Interviewer: What is the target?

Designer: A DUF424 family protein from a Candidatus Bathyarchaeota archaeon. A 64-residue minibinder is modelled against a site formed by its strands and nearby helices and loops.

Interviewer: The target sequence is MSEELVYVKVFRYGKDVLVAVCDADLLGKTLKDGDLEVYIDEKFFKGSLVTIEKALSILETATVANLFGDKIVNEAKKRGLIHANAIIRISGVSHAQFIEL

The starting binder is MKLIYKLKPDIYFKDYKEAVKEAVKKGEKTATVLEDDNKFKFKLYIEGNKVYLAFKVYGSAEIQ

Structure prediction before any mutation:
């Protein structure tokens, strides 16, 4: 866990803080699942390359979060940051998101 | 039929947040976000003021 790295990018709008996290090996890949396609866009995820522990700390400040990857999603679930029933898989890759009102 | 899931911060700050607010206000457990010609549906899990979104897509991932 401590040696595994993820990309984190933070966007701010007013009081909102969007934290986008993806497992490092996903950056730049296109995921296709049935009719759905998503590009793991550097513009959305490539901020800093950090440890999962650091990423989890940053996620605790988020009002909006978008996570891609089995590593970060599983650890965020263990930390209680995401709802287990709201984890989906896209092309076998875990995806989770939340919005704080 | 191809659905392009675009990851842009503006969509989350405005469209997603508005759609989730409306759904919660109406007591609904789903929200729909329209982006360009794509319509994305989400199942909502609500815990206080925090709302978790599970992608509901017409196709392989959608169960009704």
């Amino acid at each position: 866990m401590s040696e595994e790295l993820v990309y984190v990018k933070v966007f701010r709008y007013g009081k909102d803080v969007l934290v986008a996290v993806c497992d490092a090996d996903l950056l730049g890949k296109t995921l296709k699942d049935g009719d759905l396609e998503v590009y793991i866009d550097e513009k959305f995820f490539k901020g800093s390359l950090v440890t999962i522990e650091k990423a989890l700390s940053i996620l605790e400040t988020a009002t909006v979060a978008n996570l891609f990857g089995d590593k970060i999603v599983n650890e965020a679930k263990k930390r209680g940051l995401i709802h287990a029933n709201a984890i989906i898989r896209i092309s076998g890759v875990s995806h989770a998101q939340f919005i704080e009102l | 039929m191809k659905l392009i899931y675009k990851l842009k911060p503006d969509i989350y700050f405005k469209d997603y947040k508005e759609a989730v607010k409306e759904a919660v206000k109406k007591g609904e457990k789903t929200a729909t976000v329209l982006e360009d010609d794509n319509k994305f549906k989400f199942k909502l899990y609500i815990e206080g003021n925090k709302v978790y979104l599970a992608f509901k897509v017409y196709g392989s991932a959608e169960i009704q």

How should I read the outcomes?

Designer: All structures and effects are computed predictions, and none is confirmed by experiment. Each mutant is compared with the current lead, initially the starting binder. Replacements are always in the binder.

Interviewer: What do F13→M and L53→T do?

Designer: Predicted binding is reduced. Methionine gives up the ring's contacts with target F11 and R12, though it reaches V64. Threonine hydrogen-bonds to target Q97 but loses leucine's packing against Q97, F98 and I99. Either loss could matter.

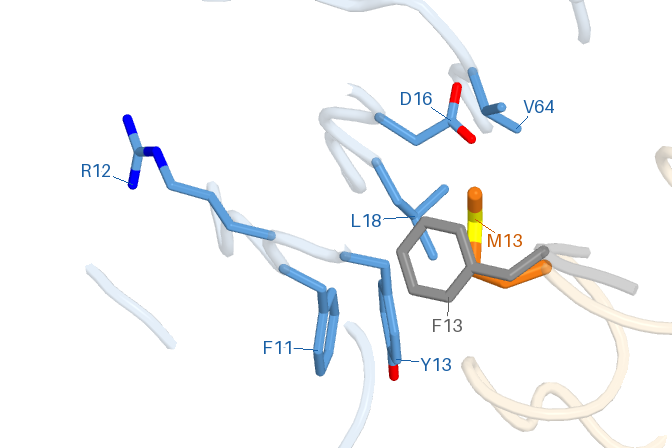
F13→M beside target F11, R12, Y13, D16, L18 and V64, with the old side chain gray, the new orange and the target blue. Only one of the repeated predictions is pictured each time, with dashes for its possible hydrogen bonds; only those that persist from model to model count as bonds in the text.

Interviewer: And K17→N with F42→N?

Designer: The pair is predicted to be very harmful, and the mutant cannot be placed reliably. In the lead, K17 forms a salt bridge with target D16, which neutral asparagine cannot do. F42 only grazes target Q97, so it may instead support the binder's fold.

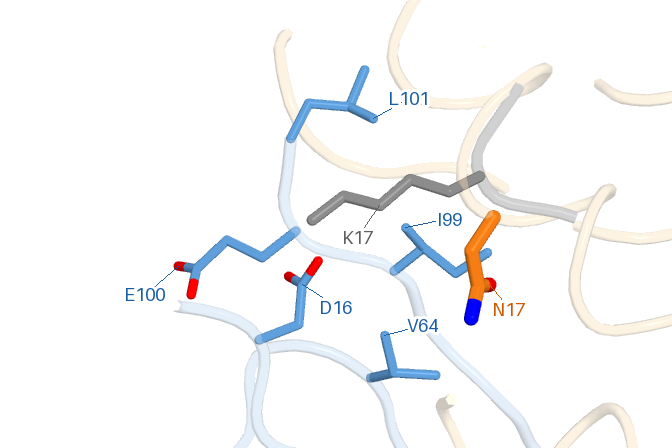
K17→N overlaid on the lead's pose, near target D16, I99 and L101.

Interviewer: What about Y5→M and Y45→M?

Designer: Predicted binding is unchanged. M5 loses tyrosine's hydrogen bonds to target N66, H95 and Q97 but keeps its backbone pairing with E37 and contact with V38. M45 still lies against target H83, N85 and A86. Those hydroxyl groups appear dispensable here.

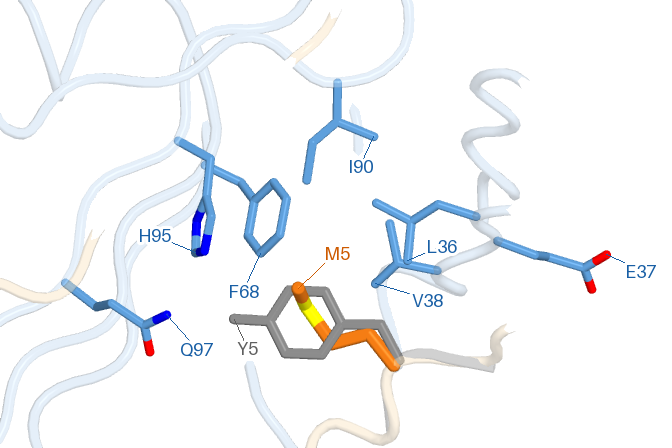
Y5→M with target E37, V38, F68 and H95.

Interviewer: How do L3→H and K8→R fare?

Designer: They are predicted to be harmless. H3 shifts its side-chain contact from target L36 to D35 while keeping backbone hydrogen bonds to D35 and E37, which probably matter more. R8 rests more fully against target F44.

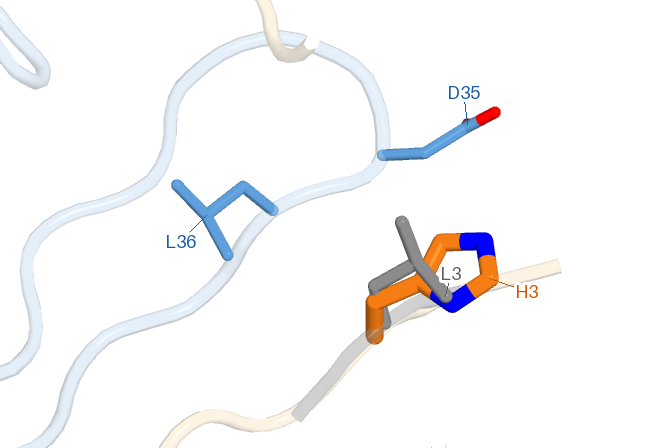
L3→H with target D35 and L36.

Interviewer: Suppose we take P9→K and L53→R.

Designer: That is computed to be unfavorable. K9 loses proline's contact with target F44. R53 hydrogen-bonds to target Q97 but leaves F98 and I99. As with threonine, a polar group seems a poor trade for hydrophobic packing, though neither replacement appears alone.

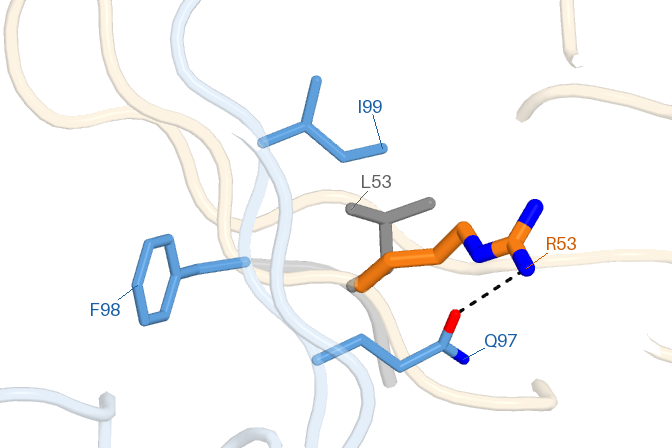
L53→R with target Q97, F98 and I99.

Interviewer: What happens with M1→Q and K2→H?

Designer: Predicted binding is improved, and this mutant becomes the current lead. H2 exchanges lysine's salt bridge to target E37 for a hydrogen bond, while position 1 still just brushes target D35. These small shifts don't explain the gain.

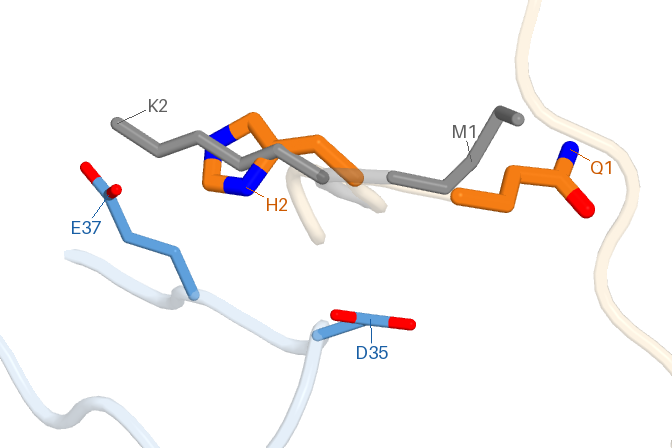
K2→H and M1→Q with target D35 and E37.

Interviewer: On that lead, what about K50→V and A54→L?

Designer: Together they are predicted to be harmful. Valine keeps contact with target F98 but cannot make lysine's hydrogen bond to the L81 backbone. L54 reaches target I88 as well as A86, while binder Y45 loses A86, perhaps through crowding.

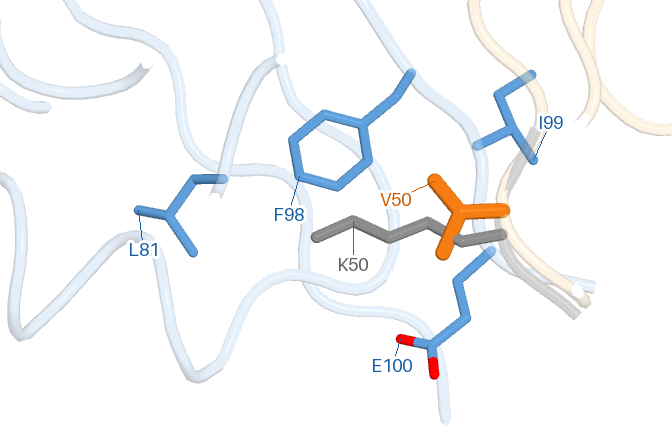
K50→V with target L81, F98, I99 and E100.

Interviewer: And F13→Y with F55→P?

Designer: Predicted binding is reduced. The new tyrosine hydrogen-bonds to the backbone of target F11 but loses R12. P55 still meets target I88, yet proline lacks a backbone NH and may distort its strand.

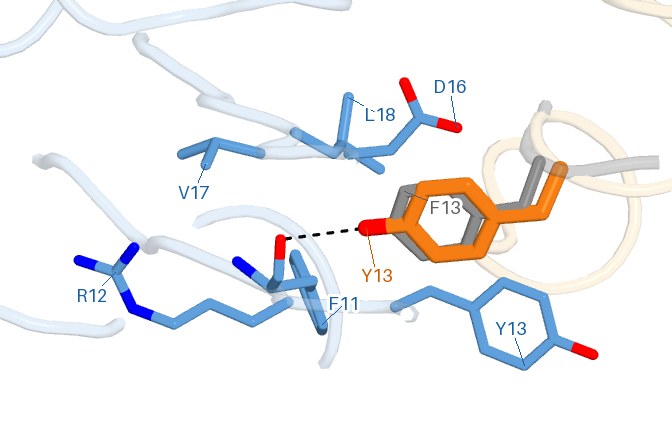
F13→Y with target F11, R12, Y13, D16 and L18.

Interviewer: What comes of Y12→W and V51→G?

Designer: They are computed to be strongly unfavorable. W12 reaches target I99 and trades a hydrogen bond to N66 for one to Q97. G51 keeps its backbone pairing with target I99 but has no side chain to meet L101. Glycine may also loosen the strand.

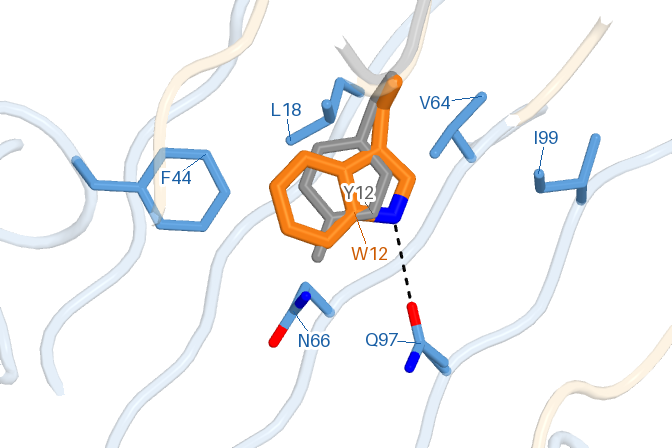
Y12→W with target L18, F44, V64, N66, Q97 and I99.

Interviewer: How about L3→V and I63→L?

Designer: Predicted binding stays level. V3 preserves the backbone bonds to target D35 and E37 and the contact with L36. Neither residue at 63 touches the target consistently in this comparison.

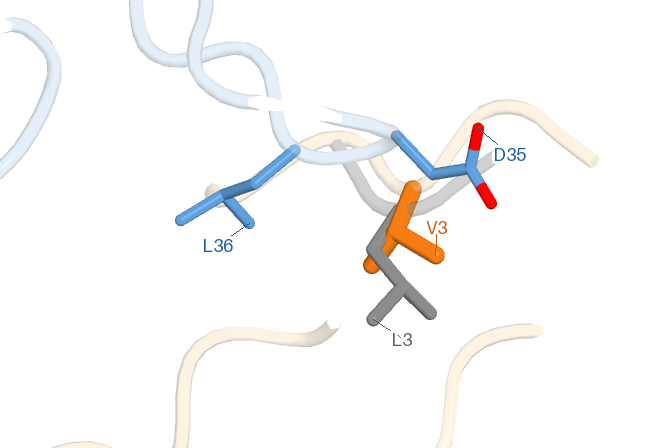
L3→V with target D35 and L36.

Interviewer: What do Y5→F and Y12→W give?

Designer: This mutant is computed to be unfavorable. F5 loses hydrogen bonds to target H95 and Q97, while W12 loses target F44 and the bond to N66. Since methionine at 5 is tolerated without those bonds, I suspect the bulky tryptophan.

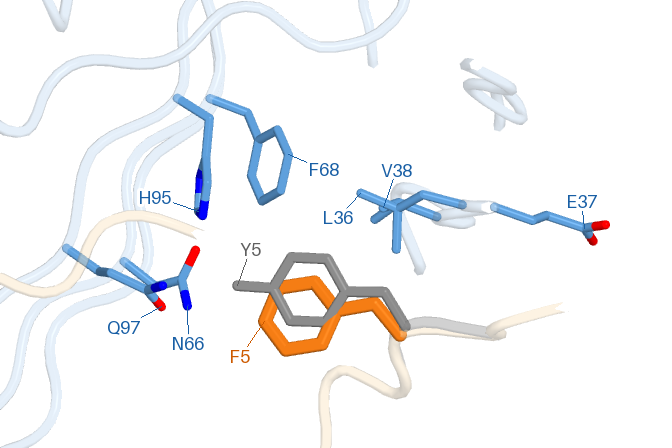
Y5→F with target E37, V38, F68, H95 and Q97.

Interviewer: And K14→I with Y52→W?

Designer: The combination is predicted to be harmless. W52 retains target I82, H83 and F98 and adds L81 and A86, while I14 draws back from target Y13. There seems to be room for a larger ring at 52, without a net gain here.

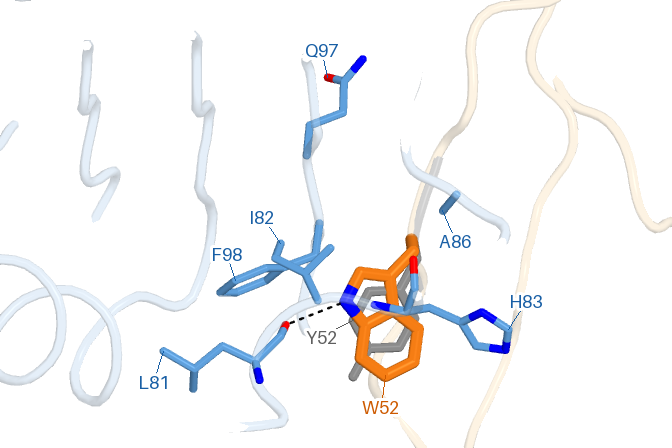
Y52→W with target L81, I82, H83, A86 and F98.

Interviewer: What if F13→Y comes with F42→G?

Designer: Predicted binding is sharply reduced. The tyrosine now hydrogen-bonds to target D16 and loses F11, R12 and L18. G42 gives up only a faint contact with target Q97. Both mutants lacking F42 fall steeply, suggesting a structural role, although each carries another replacement.

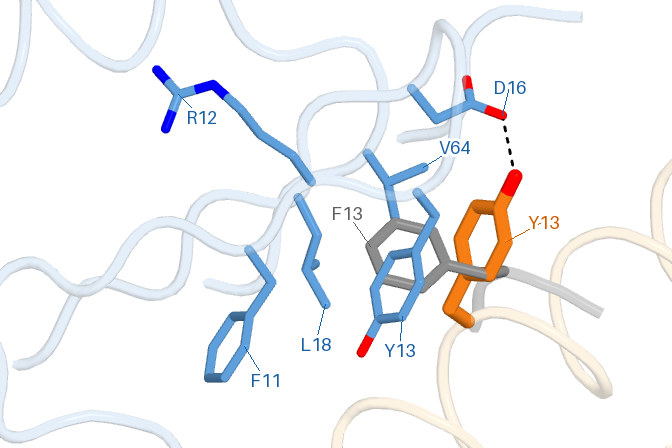
F13→Y with target F11, R12, Y13, D16, L18 and V64.

Interviewer: How do Q1→N and F13→I compare?

Designer: They leave predicted binding unchanged. N1 remains at the fringe of target D35. I13 holds target Y13, D16 and L18 while releasing F11 and R12, so losing those contacts is probably not enough to explain the earlier declines.

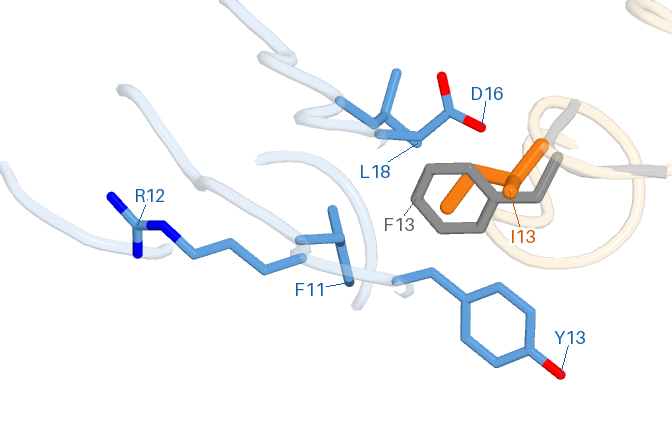
F13→I with target F11, R12, Y13, D16 and L18.

Interviewer: What about Q1→S and Y12→M?

Designer: They are predicted to be helpful, making this the current lead. S1 only skims target D35. M12 keeps target L18 and F44 but drops V64 and the hydrogen bond to N66. A slim, flexible side chain may suit this greasy patch better than a large ring, though serine could contribute too.

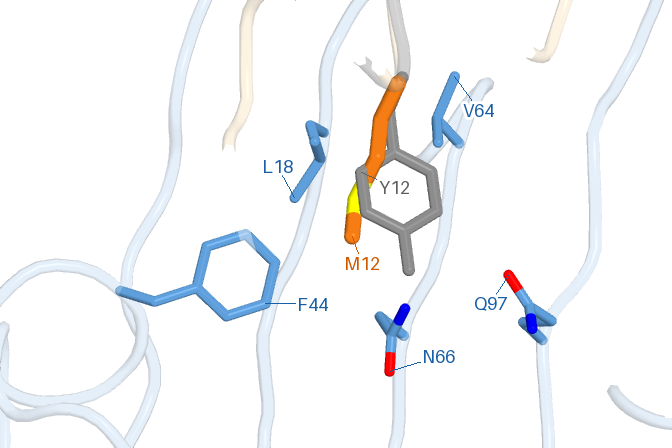
Y12→M with target L18, F44, V64, N66 and Q97.

Interviewer: And K8→D with K14→F?

Designer: Predicted binding is essentially unchanged. D8 picks up a glancing contact with target F44, and F14 lies against target Y13 as lysine does. Neither position seems to need a positive charge.

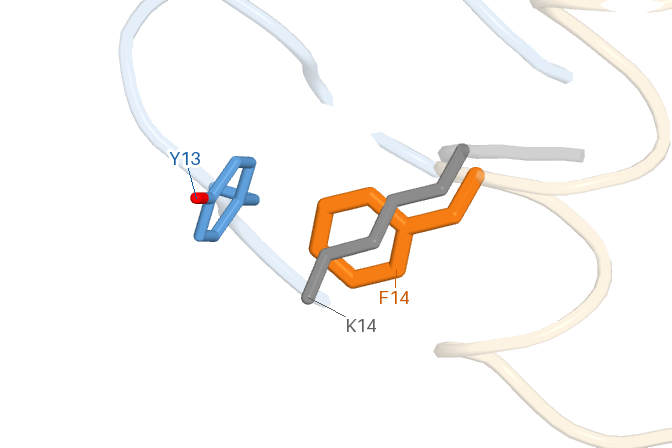
K14→F with target Y13.

Interviewer: Which design is best overall?

Designer: The one carrying M1→S, K2→H and Y12→M relative to the start. Its predicted binding is improved, and its interface is modelled with confidence.

Its sequence is SHLIYKLKPDIMFKDYKEAVKEAVKKGEKTATVLEDDNKFKFKLYIEGNKVYLAFKVYGSAEIQ

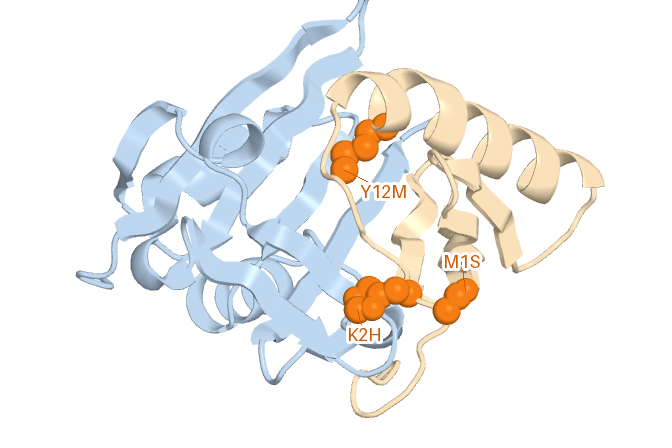
The final complex, with the target pale blue, the binder pale orange and side chains differing from the start as orange spheres.

Interviewer: So what does this target want from a binder?

Designer: The predictions favor backbone pairing in two places: binder 3 and 5 with target D35 and E37, and binder 49, 51 and 53 with target L101, I99 and Q97.

Between them, they favor hydrophobic side chains: L7, P9 and M12 around target F44, phenylalanine or isoleucine at 13 against target L18, V51 against target L101, and L53 against target F98 and I99. An aromatic at 52 suits target I82, H83 and F98. The best design also has H2 bonding to target E37, K17 pairing with target D16, and K50 reaching the target's L81 backbone. Positions 3, 8 and 14 look permissive.

Because the replacements come in pairs, the cautions are inferences: keep F42 and K17, and avoid tryptophan at 12, tyrosine at 13, polar residues at 53, and glycine or proline in the binder strand spanning 50 to 55.